# Two Helices Against a Groove of Leucine, Serine and Acid: A Study in Molecular Recognition

The surface in question is a compact patch where loops and helix ends come together. It mixes oily side chains, small hydroxyls, acidic groups and a basic one, so a binder must satisfy several kinds of chemistry within a small area. The target is an anti-sigma factor antagonist from Streptomyces, a member of a family that helps control transcription by engaging anti-sigma factors. The binder is a minibinder of 73 residues folded as three helices.

Everything below is computed, not measured: the structures are models, and each verdict on binding is a prediction drawn from how a model rates the interface.

Target sequence: MAAEDAPVPEAAAGPEHGGPYVVRVSGDMDLDHAAELRATLAEALAQAPEGAEIIVDLRNSSFCDSSGLNTLLDARRQALQAGHVLRLAAPSHQLLRLLELTGSSGSFPLDAAVPG

Starting binder sequence: SVRKELEKIMKKVFKKFEKVEDPEFQRLVRKIRKSLIRLIENLDEGADEEVIFKMFNFYFEMLYEHYREIQRQ

Backbone model:
Amino acid sequence: MAAEDAPVPEAAAGPEHGGPYVVRVSGDMDLDHAAELRATLAEALAQAPEGAEIIVDLRNSSFCDSSGLNTLLDARRQALQAGHVLRLAAPSHQLLRLLELTGSSGSFPLDAAVPG
Amino acid sequence: SVRKELEKIMKKVFKKFEKVEDPEFQRLVRKIRKSLIRLIENLDEGADEEVIFKMFNFYFEMLYEHYREIQRQ
């Protein structure tokens, strides 16, 4: 496989065959940033190796509103359609509470930190 | 109207916090204000009023929790 895009440190460091494809999100997941977030997640879906789990690293994202949550849920649906499991790593306490409030607690596998 | 009531509550809550001299808190206030404005727009688009009220309460509680943390310092 020839990777023609600019190197993504997380992707280059990931396992070769089915280890996680890591996407780092920095900043708010809200209406103002929803288009950028959607594009970032779509890029990850396009770049992830077949069968890879996609991990959204949220250590640097401390705010999420309903627009951000909807973007994550849309990405989850698209990932499933493409044969990927989309996981959230290091979700903020605020996001965890938002997931509970909206009945979405079971929508994502969660990790305390990016595995490995 | 529900919209008008929510806007009135927003003005009251944000007036309480406008003079808090903590930059991180003011950043949170601004982010939450934007999120609540969007929720009111969702109400105009037919969103469930009960869900909108729950989301308002969620964000107001977040503001009050952070405010209480500042007061402990």

On the target, L31 and D32 lie in one helix and S66 and S67 in another, with D28, F63, C64 and D65 in nearby loops. Q94, R97, L98, L101 and T102 line a further helix. The starting binder has no reliable modelled placement on this surface, so its contacts cannot be stated with confidence. Each step changes one binder residue in the running best, which at first is this starting design.

## The binder's second helix, with a visit to the first

Step 1 is L39G, in the binder's second helix. It replaces a bulky, oily leucine with glycine, which has no side chain. What L39 touches at this stage is uncertain. Binder with L39G: a weaker predicted hit than the running best, which stays unchanged. The edited design has no dependable placement either, so contacts cannot explain the result. Glycine's lack of a side chain and its tendency to loosen helices may both contribute.

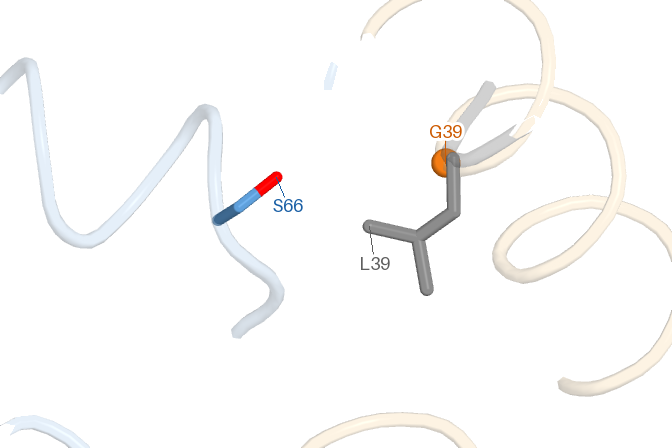
Close-up of L39G, with the old side chain in gray, the new one in orange and the target's S66 in blue. Throughout, dashed lines are the polar contacts of just the one model drawn; only those that persist from model to model count as bonds in the text.

Step 2 is K31M, earlier in the same helix. It exchanges a long, positively charged side chain for a long, neutral, oily one. The contacts of K31 are likewise unsettled. Swapped into the running best, the K31M change is predicted to impair binding, and it is not kept. The placement remains unclear, but loss of the positive charge is a plausible cause on a surface that carries several acids.

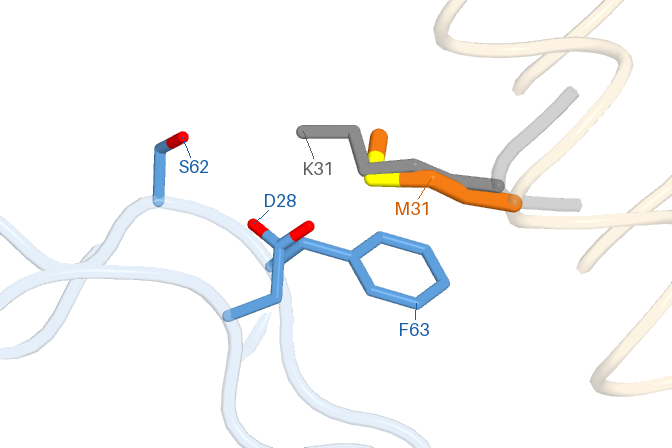
Close-up of K31M beside the target's D28, S62 and F63.

Step 3 is S35Q, one helical turn after K31. Serine is small and polar; glutamine is also polar but considerably longer. No contact can be assigned to S35 yet. S35Q leaves the binder's predicted hold on the target looser than the running best, so serine remains. With no firm placement for the glutamine, its extra length is only a tentative explanation.

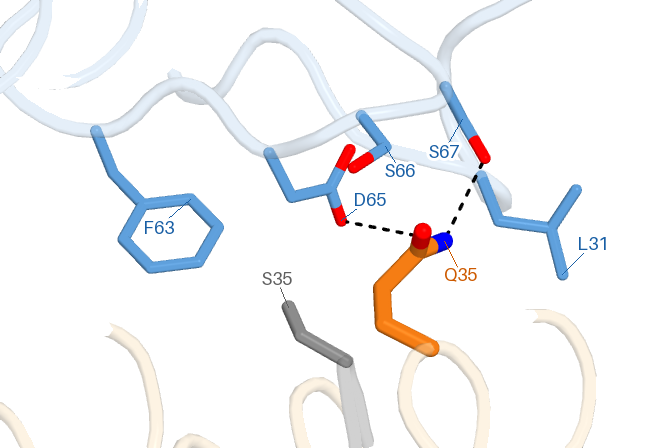
Close-up of S35Q with the target's L31, F63, D65, S66 and S67.

Step 4 moves to the first helix with K11D, which turns a positive charge into a negative one. K11 has no contact that can be stated reliably. Binder with K11D: a predicted hit comparable to the running best, and the edit is not carried forward. The uncertain model offers no contact to account for this, though a position away from the target would be expected to tolerate such a change.

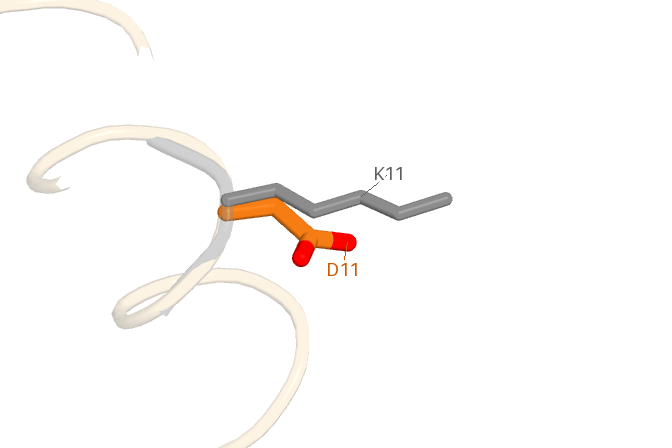
Close-up of K11D, where no target residue is near enough to be drawn.

Step 5 returns to the second helix with R38N. It trades a long, charged arginine for a short, neutral, polar asparagine. R38 begins without a trustworthy contact. Swapped into the running best, the R38N change is predicted to boost binding by a large margin, and it becomes part of the new running best. The model now settles on a confident placement, in which N38 rests against the target's L31 and hydrogen-bonds to S67. A compact polar side chain probably suits this mix of leucine and serine better than a long charged one.

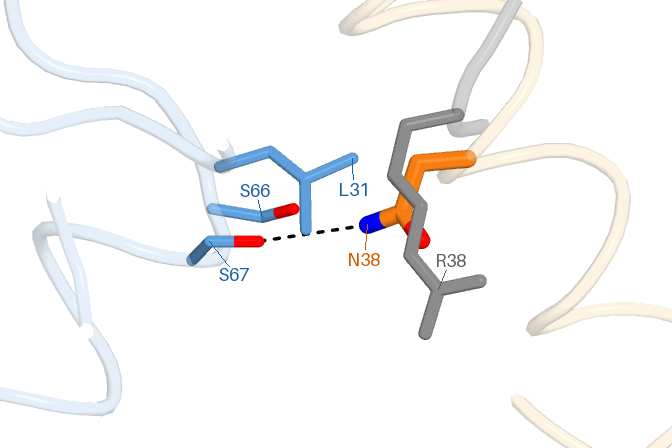
Close-up of R38N beside the target's L31, S66 and S67.

## The loop carrying F63 and D65

With a confident placement in hand, contacts can be compared directly. Step 6 is S35A, which removes only serine's hydroxyl. In the running best, S35 sits against the target's D65 and hydrogen-bonds to it. S35A leaves the predicted hold looser than before, and the edit is set aside. A35 still touches D65, but the hydrogen bond is gone. Loss of that polar link is the likely reason.

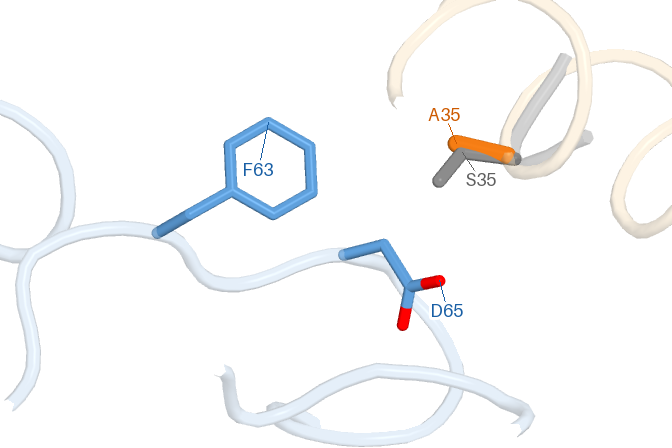
Close-up of S35A with the target's F63 and D65.

Step 7 is M62E, in the third helix. M62 lies against the target's F63 and Q94, and the edit replaces its flexible, oily side chain with an acidic one. Binder with M62E: a weaker predicted hit than the running best, so methionine stays. E62 keeps only faint contact with F63 and Q94, while M55 elsewhere on the binder gains contact with L98. That gain does not make up the difference. A negative charge is probably a poor replacement for an oily side chain beside F63.

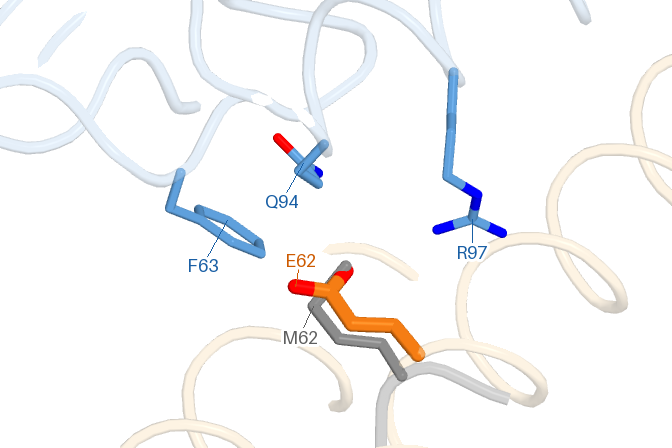
Close-up of M62E with the target's F63, Q94 and R97.

Step 8 is Y59F, also in the third helix. Y59 lies against F63 and D65, and its side chain hydrogen-bonds to the backbone of C64. The edit keeps the aromatic ring and removes the hydroxyl. Swapped into the running best, the Y59F change is predicted to boost binding, and it is carried forward. F59 still covers F63 and D65 but no longer has the hydrogen bond to C64. The contact list alone would not foretell a gain; perhaps burying a purely oily ring costs less than burying one with a polar group.

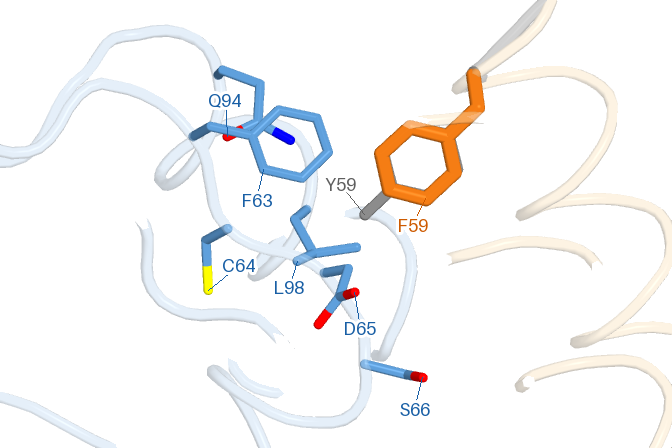
Close-up of Y59F with the target's F63, C64, D65, S66, Q94 and L98.

## From D32 across to Q94

Step 9 is K34V, back in the second helix. K34 reaches the target's D32 and forms a salt bridge with it; valine is shorter, oily and uncharged. K34V leaves the predicted hold looser than the running best, and lysine is retained. V34 touches L31 instead of D32. The new oily contact apparently does not repay the loss of the charge pairing.

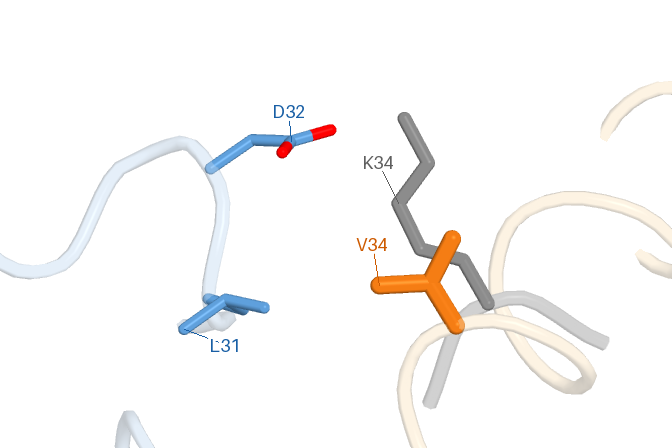
Close-up of K34V beside the target's L31 and D32.

Step 10 is M62L, at the third-helix position already tested with glutamate. M62 still lies against F63 and Q94, and leucine offers a shorter, branched side chain that remains oily. Binder with M62L: a stronger predicted hit than the running best, so the edit joins it. L62 stays against Q94 but no longer shows a clear contact with F63. The contacts do not explain the improvement, though leucine does preserve the oily character that glutamate lacked.

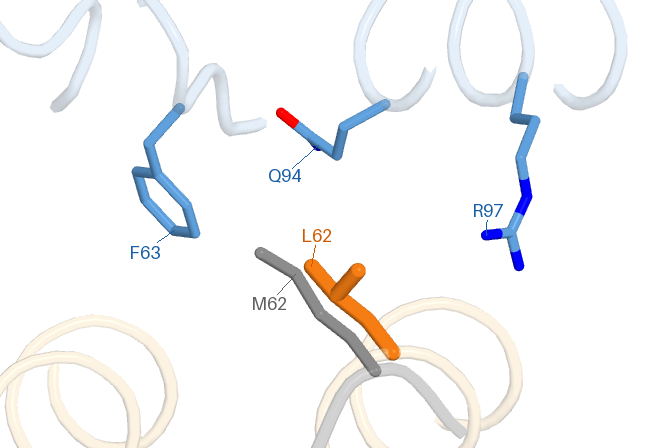
Close-up of M62L with the target's F63, Q94 and R97.

## S66 and the R97 edge

Step 11 is L39S, which puts a small, polar side chain where L39 only grazes the target's S66. Swapped into the running best, the L39S change is predicted to impair binding, and leucine stays. S39 has no lasting contact with the target, although K34 gains packing against D32. The loss of leucine's oily bulk may matter more than its slight contact with S66 suggests.

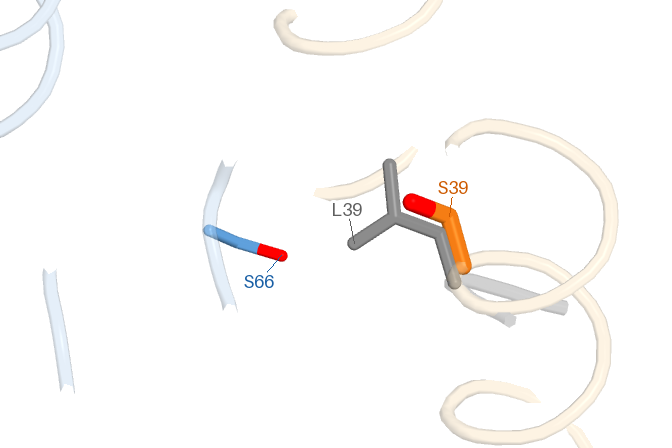
Close-up of L39S beside the target's S66.

Step 12 is E61D, in the third helix. E61 just brushes the target's R97, and aspartate keeps the negative charge on a shorter side chain. E61D leaves the predicted hold as it was, and the edit is not adopted. D61 also makes only a slight contact with R97, which fits a position of little consequence.

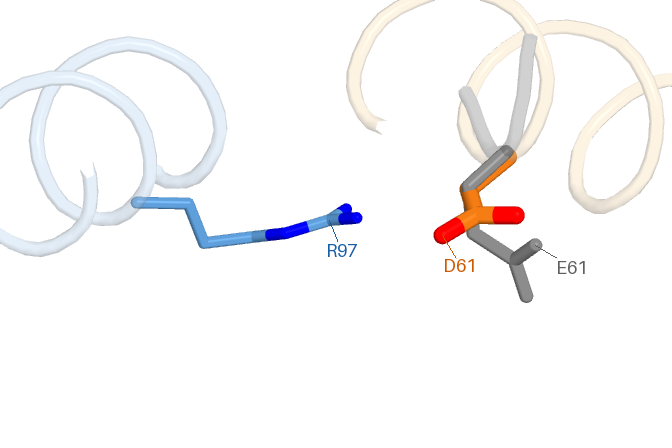
Close-up of E61D with the target's R97.

Step 13 is E61Q at the same place. Here the length stays the same while the charge disappears, again from a side chain that only skims R97. Binder with E61Q: a predicted hit comparable to the running best, which remains unchanged. Q61 has the same marginal contact. Together, the two edits suggest that neither the charge nor the exact length matters much here.

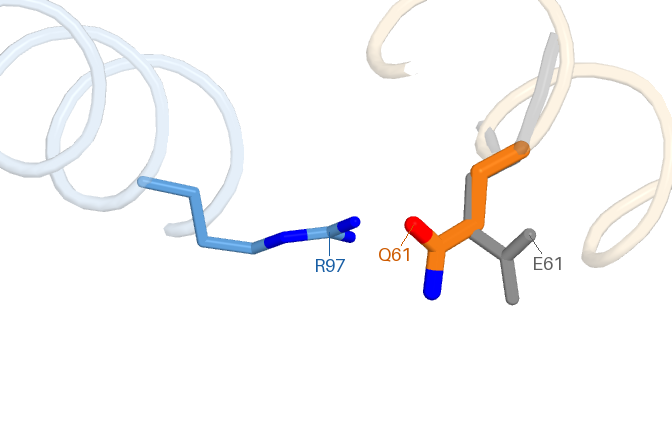
Close-up of E61Q with the target's R97.

## The third helix over L98 and Q94

Step 14 is M55A. M55 fills space against the target's S66 and L98, and alanine cuts it back to a single methyl group. Swapped into the running best, the M55A change is predicted to impair binding severely, and methionine is kept. A55 loses both contacts and only skims L101. The missing oily bulk is the likely cause.

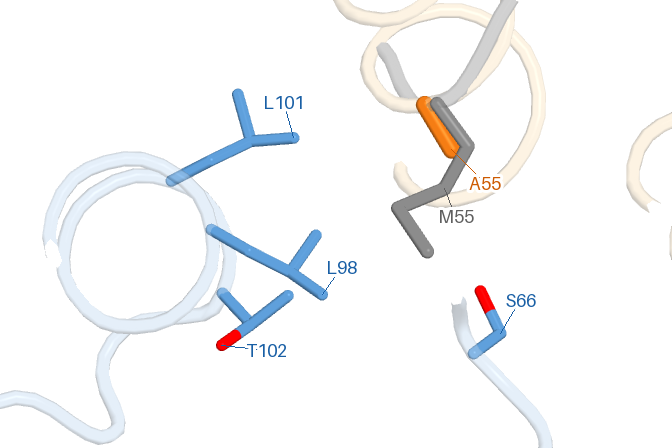
Close-up of M55A with the target's S66, L98, L101 and T102.

Step 15 is L62T, which replaces the leucine now lying against Q94 with a smaller, more polar residue. L62T leaves the predicted hold far looser than the running best, so leucine stays. T62 has no lasting contact with the target, and the salt bridge between the binder's E65 and the target's R97 is lost as well. Reduced oily bulk probably contributes, but the share due to each loss cannot be separated.

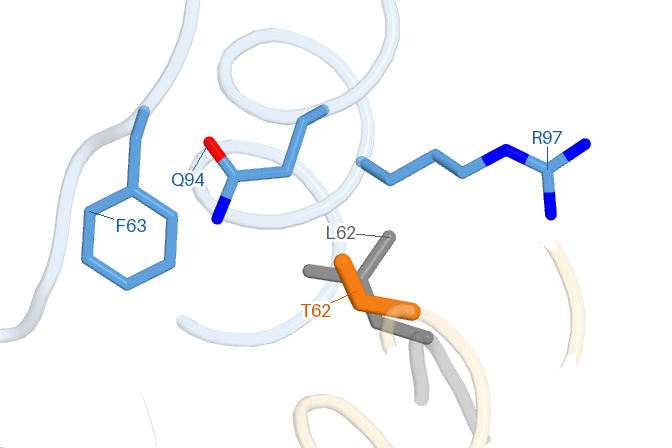
Close-up of L62T with the target's F63, Q94 and R97.

## The second helix over L31, D65 and D28

Step 16 is N38M. N38 lies against L31 and hydrogen-bonds to S67; methionine is longer and oily. Binder with N38M: a weaker predicted hit than the running best, and asparagine remains. M38 packs against both L31 and S67, but the hydrogen bond is absent. Additional packing seems not to replace that polar contact.

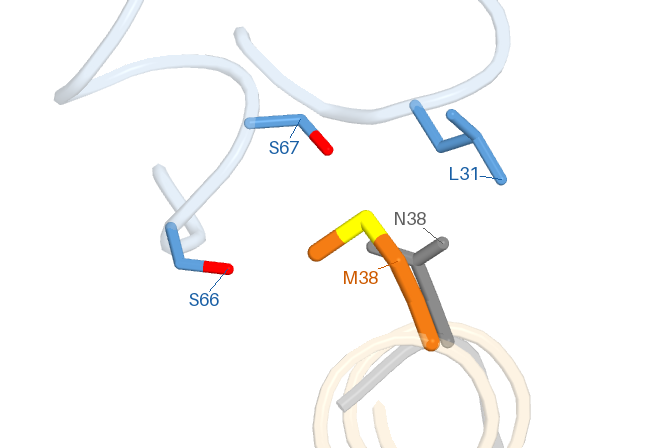
Close-up of N38M with the target's L31, S66 and S67.

Step 17 is L39Q, giving the position that grazes S66 a long, polar side chain. Swapped into the running best, the L39Q change is predicted to impair binding, and it is dropped. Q39 does hydrogen-bond to S66, and K34 gains packing on D32, yet neither rescues the design. As with glycine and serine, the loss of an oily side chain is the common feature.

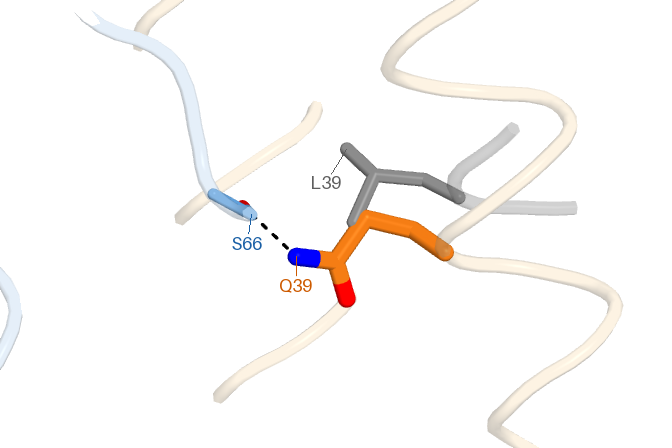
Close-up of L39Q beside the target's S66.

Step 18 is S35M, which places a long, oily side chain where serine packs against and hydrogen-bonds to D65. S35M leaves the predicted hold far looser, and serine is retained. M35 still touches D65 but lacks the hydrogen bond. Elsewhere, K34 gains packing on L31 and D32, F59 gains L98, and F58 loses Q94. Methionine's size and lack of a suitable polar group probably both count against it.

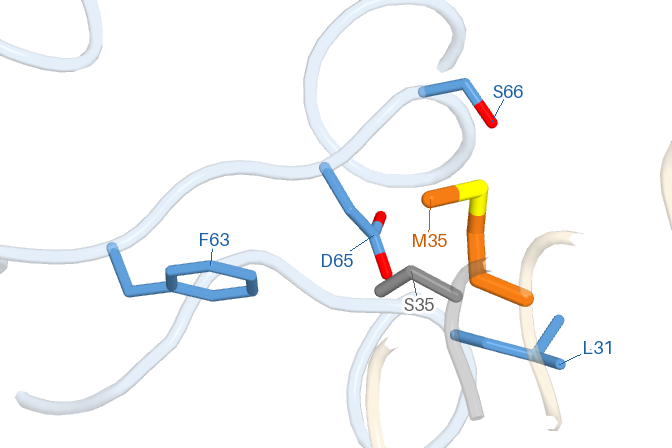
Close-up of S35M with the target's L31, F63, D65 and S66.

Step 19 tries K31M again, now with a confident placement. K31 packs against D28 and F63 and forms a salt bridge with D28. Binder with K31M: a far weaker predicted hit than the running best, so lysine stays. M31 keeps F63 but loses D28, which points to the charge pairing as the important difference.

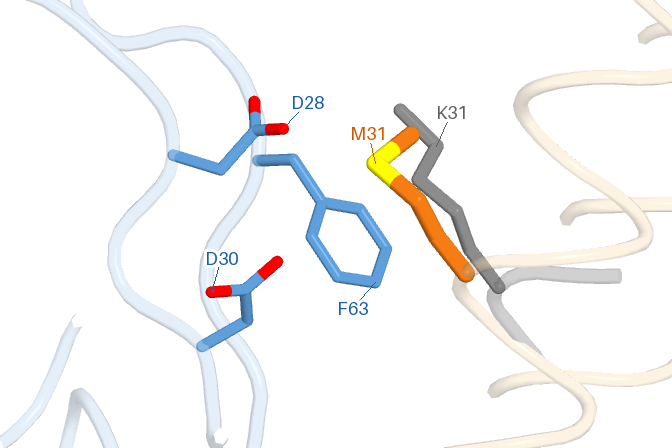
Close-up of K31M with the target's D28, D30 and F63.

## The assembled interface

The overall best is the design carrying R38N, Y59F and M62L, predicted to bind far better than the starting design, with a confident modelled interface.

Final binder sequence: SVRKELEKIMKKVFKKFEKVEDPEFQRLVRKIRKSLINLIENLDEGADEEVIFKMFNFFFELLYEHYREIQRQ

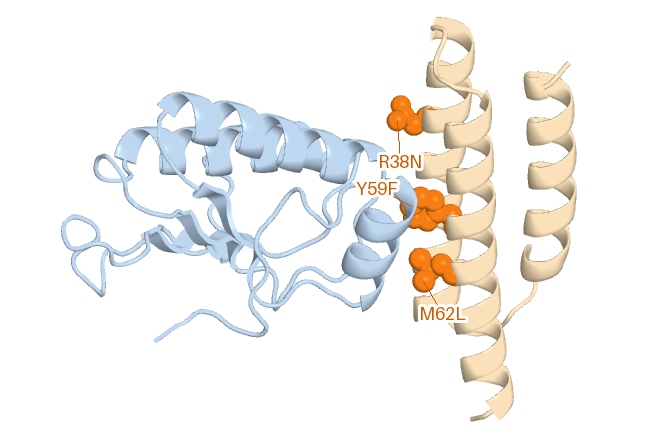
The whole final complex, with the target in pale blue, the binder in pale orange and the side chains that differ from the start as orange spheres.

## What this target wants from a binder

The predictions favor a second helix that meets the target's acids with matching chemistry. Lysines at 31 and 34 pair with D28 and D32, and oily replacements at either position are disfavored. Position 35 favors a small side chain able to hydrogen-bond to D65: alanine is too plain, methionine fares much worse, and glutamine also falls short, though its placement is uncertain. Position 38 favors asparagine, which combines contact with L31 and a hydrogen bond to S67. Position 39 favors leucine over glycine, serine or glutamine, for reasons its faint contact does not settle.

On the third helix, the predictions favor oily side chains: methionine at 55 against S66 and L98, phenylalanine at 59 over F63 and D65, and leucine at 62 beside Q94. Trimming 55 to alanine, or making 62 acidic or small and polar, is best avoided. In the final model, F58 spans Q94, R97, L98 and L101, L28 and I32 cover F63, K54 packs on L101, and E65 pairs with R97; none of these was varied, so their importance is only inferred. Position 61 appears free to change, at least among glutamate, aspartate and glutamine.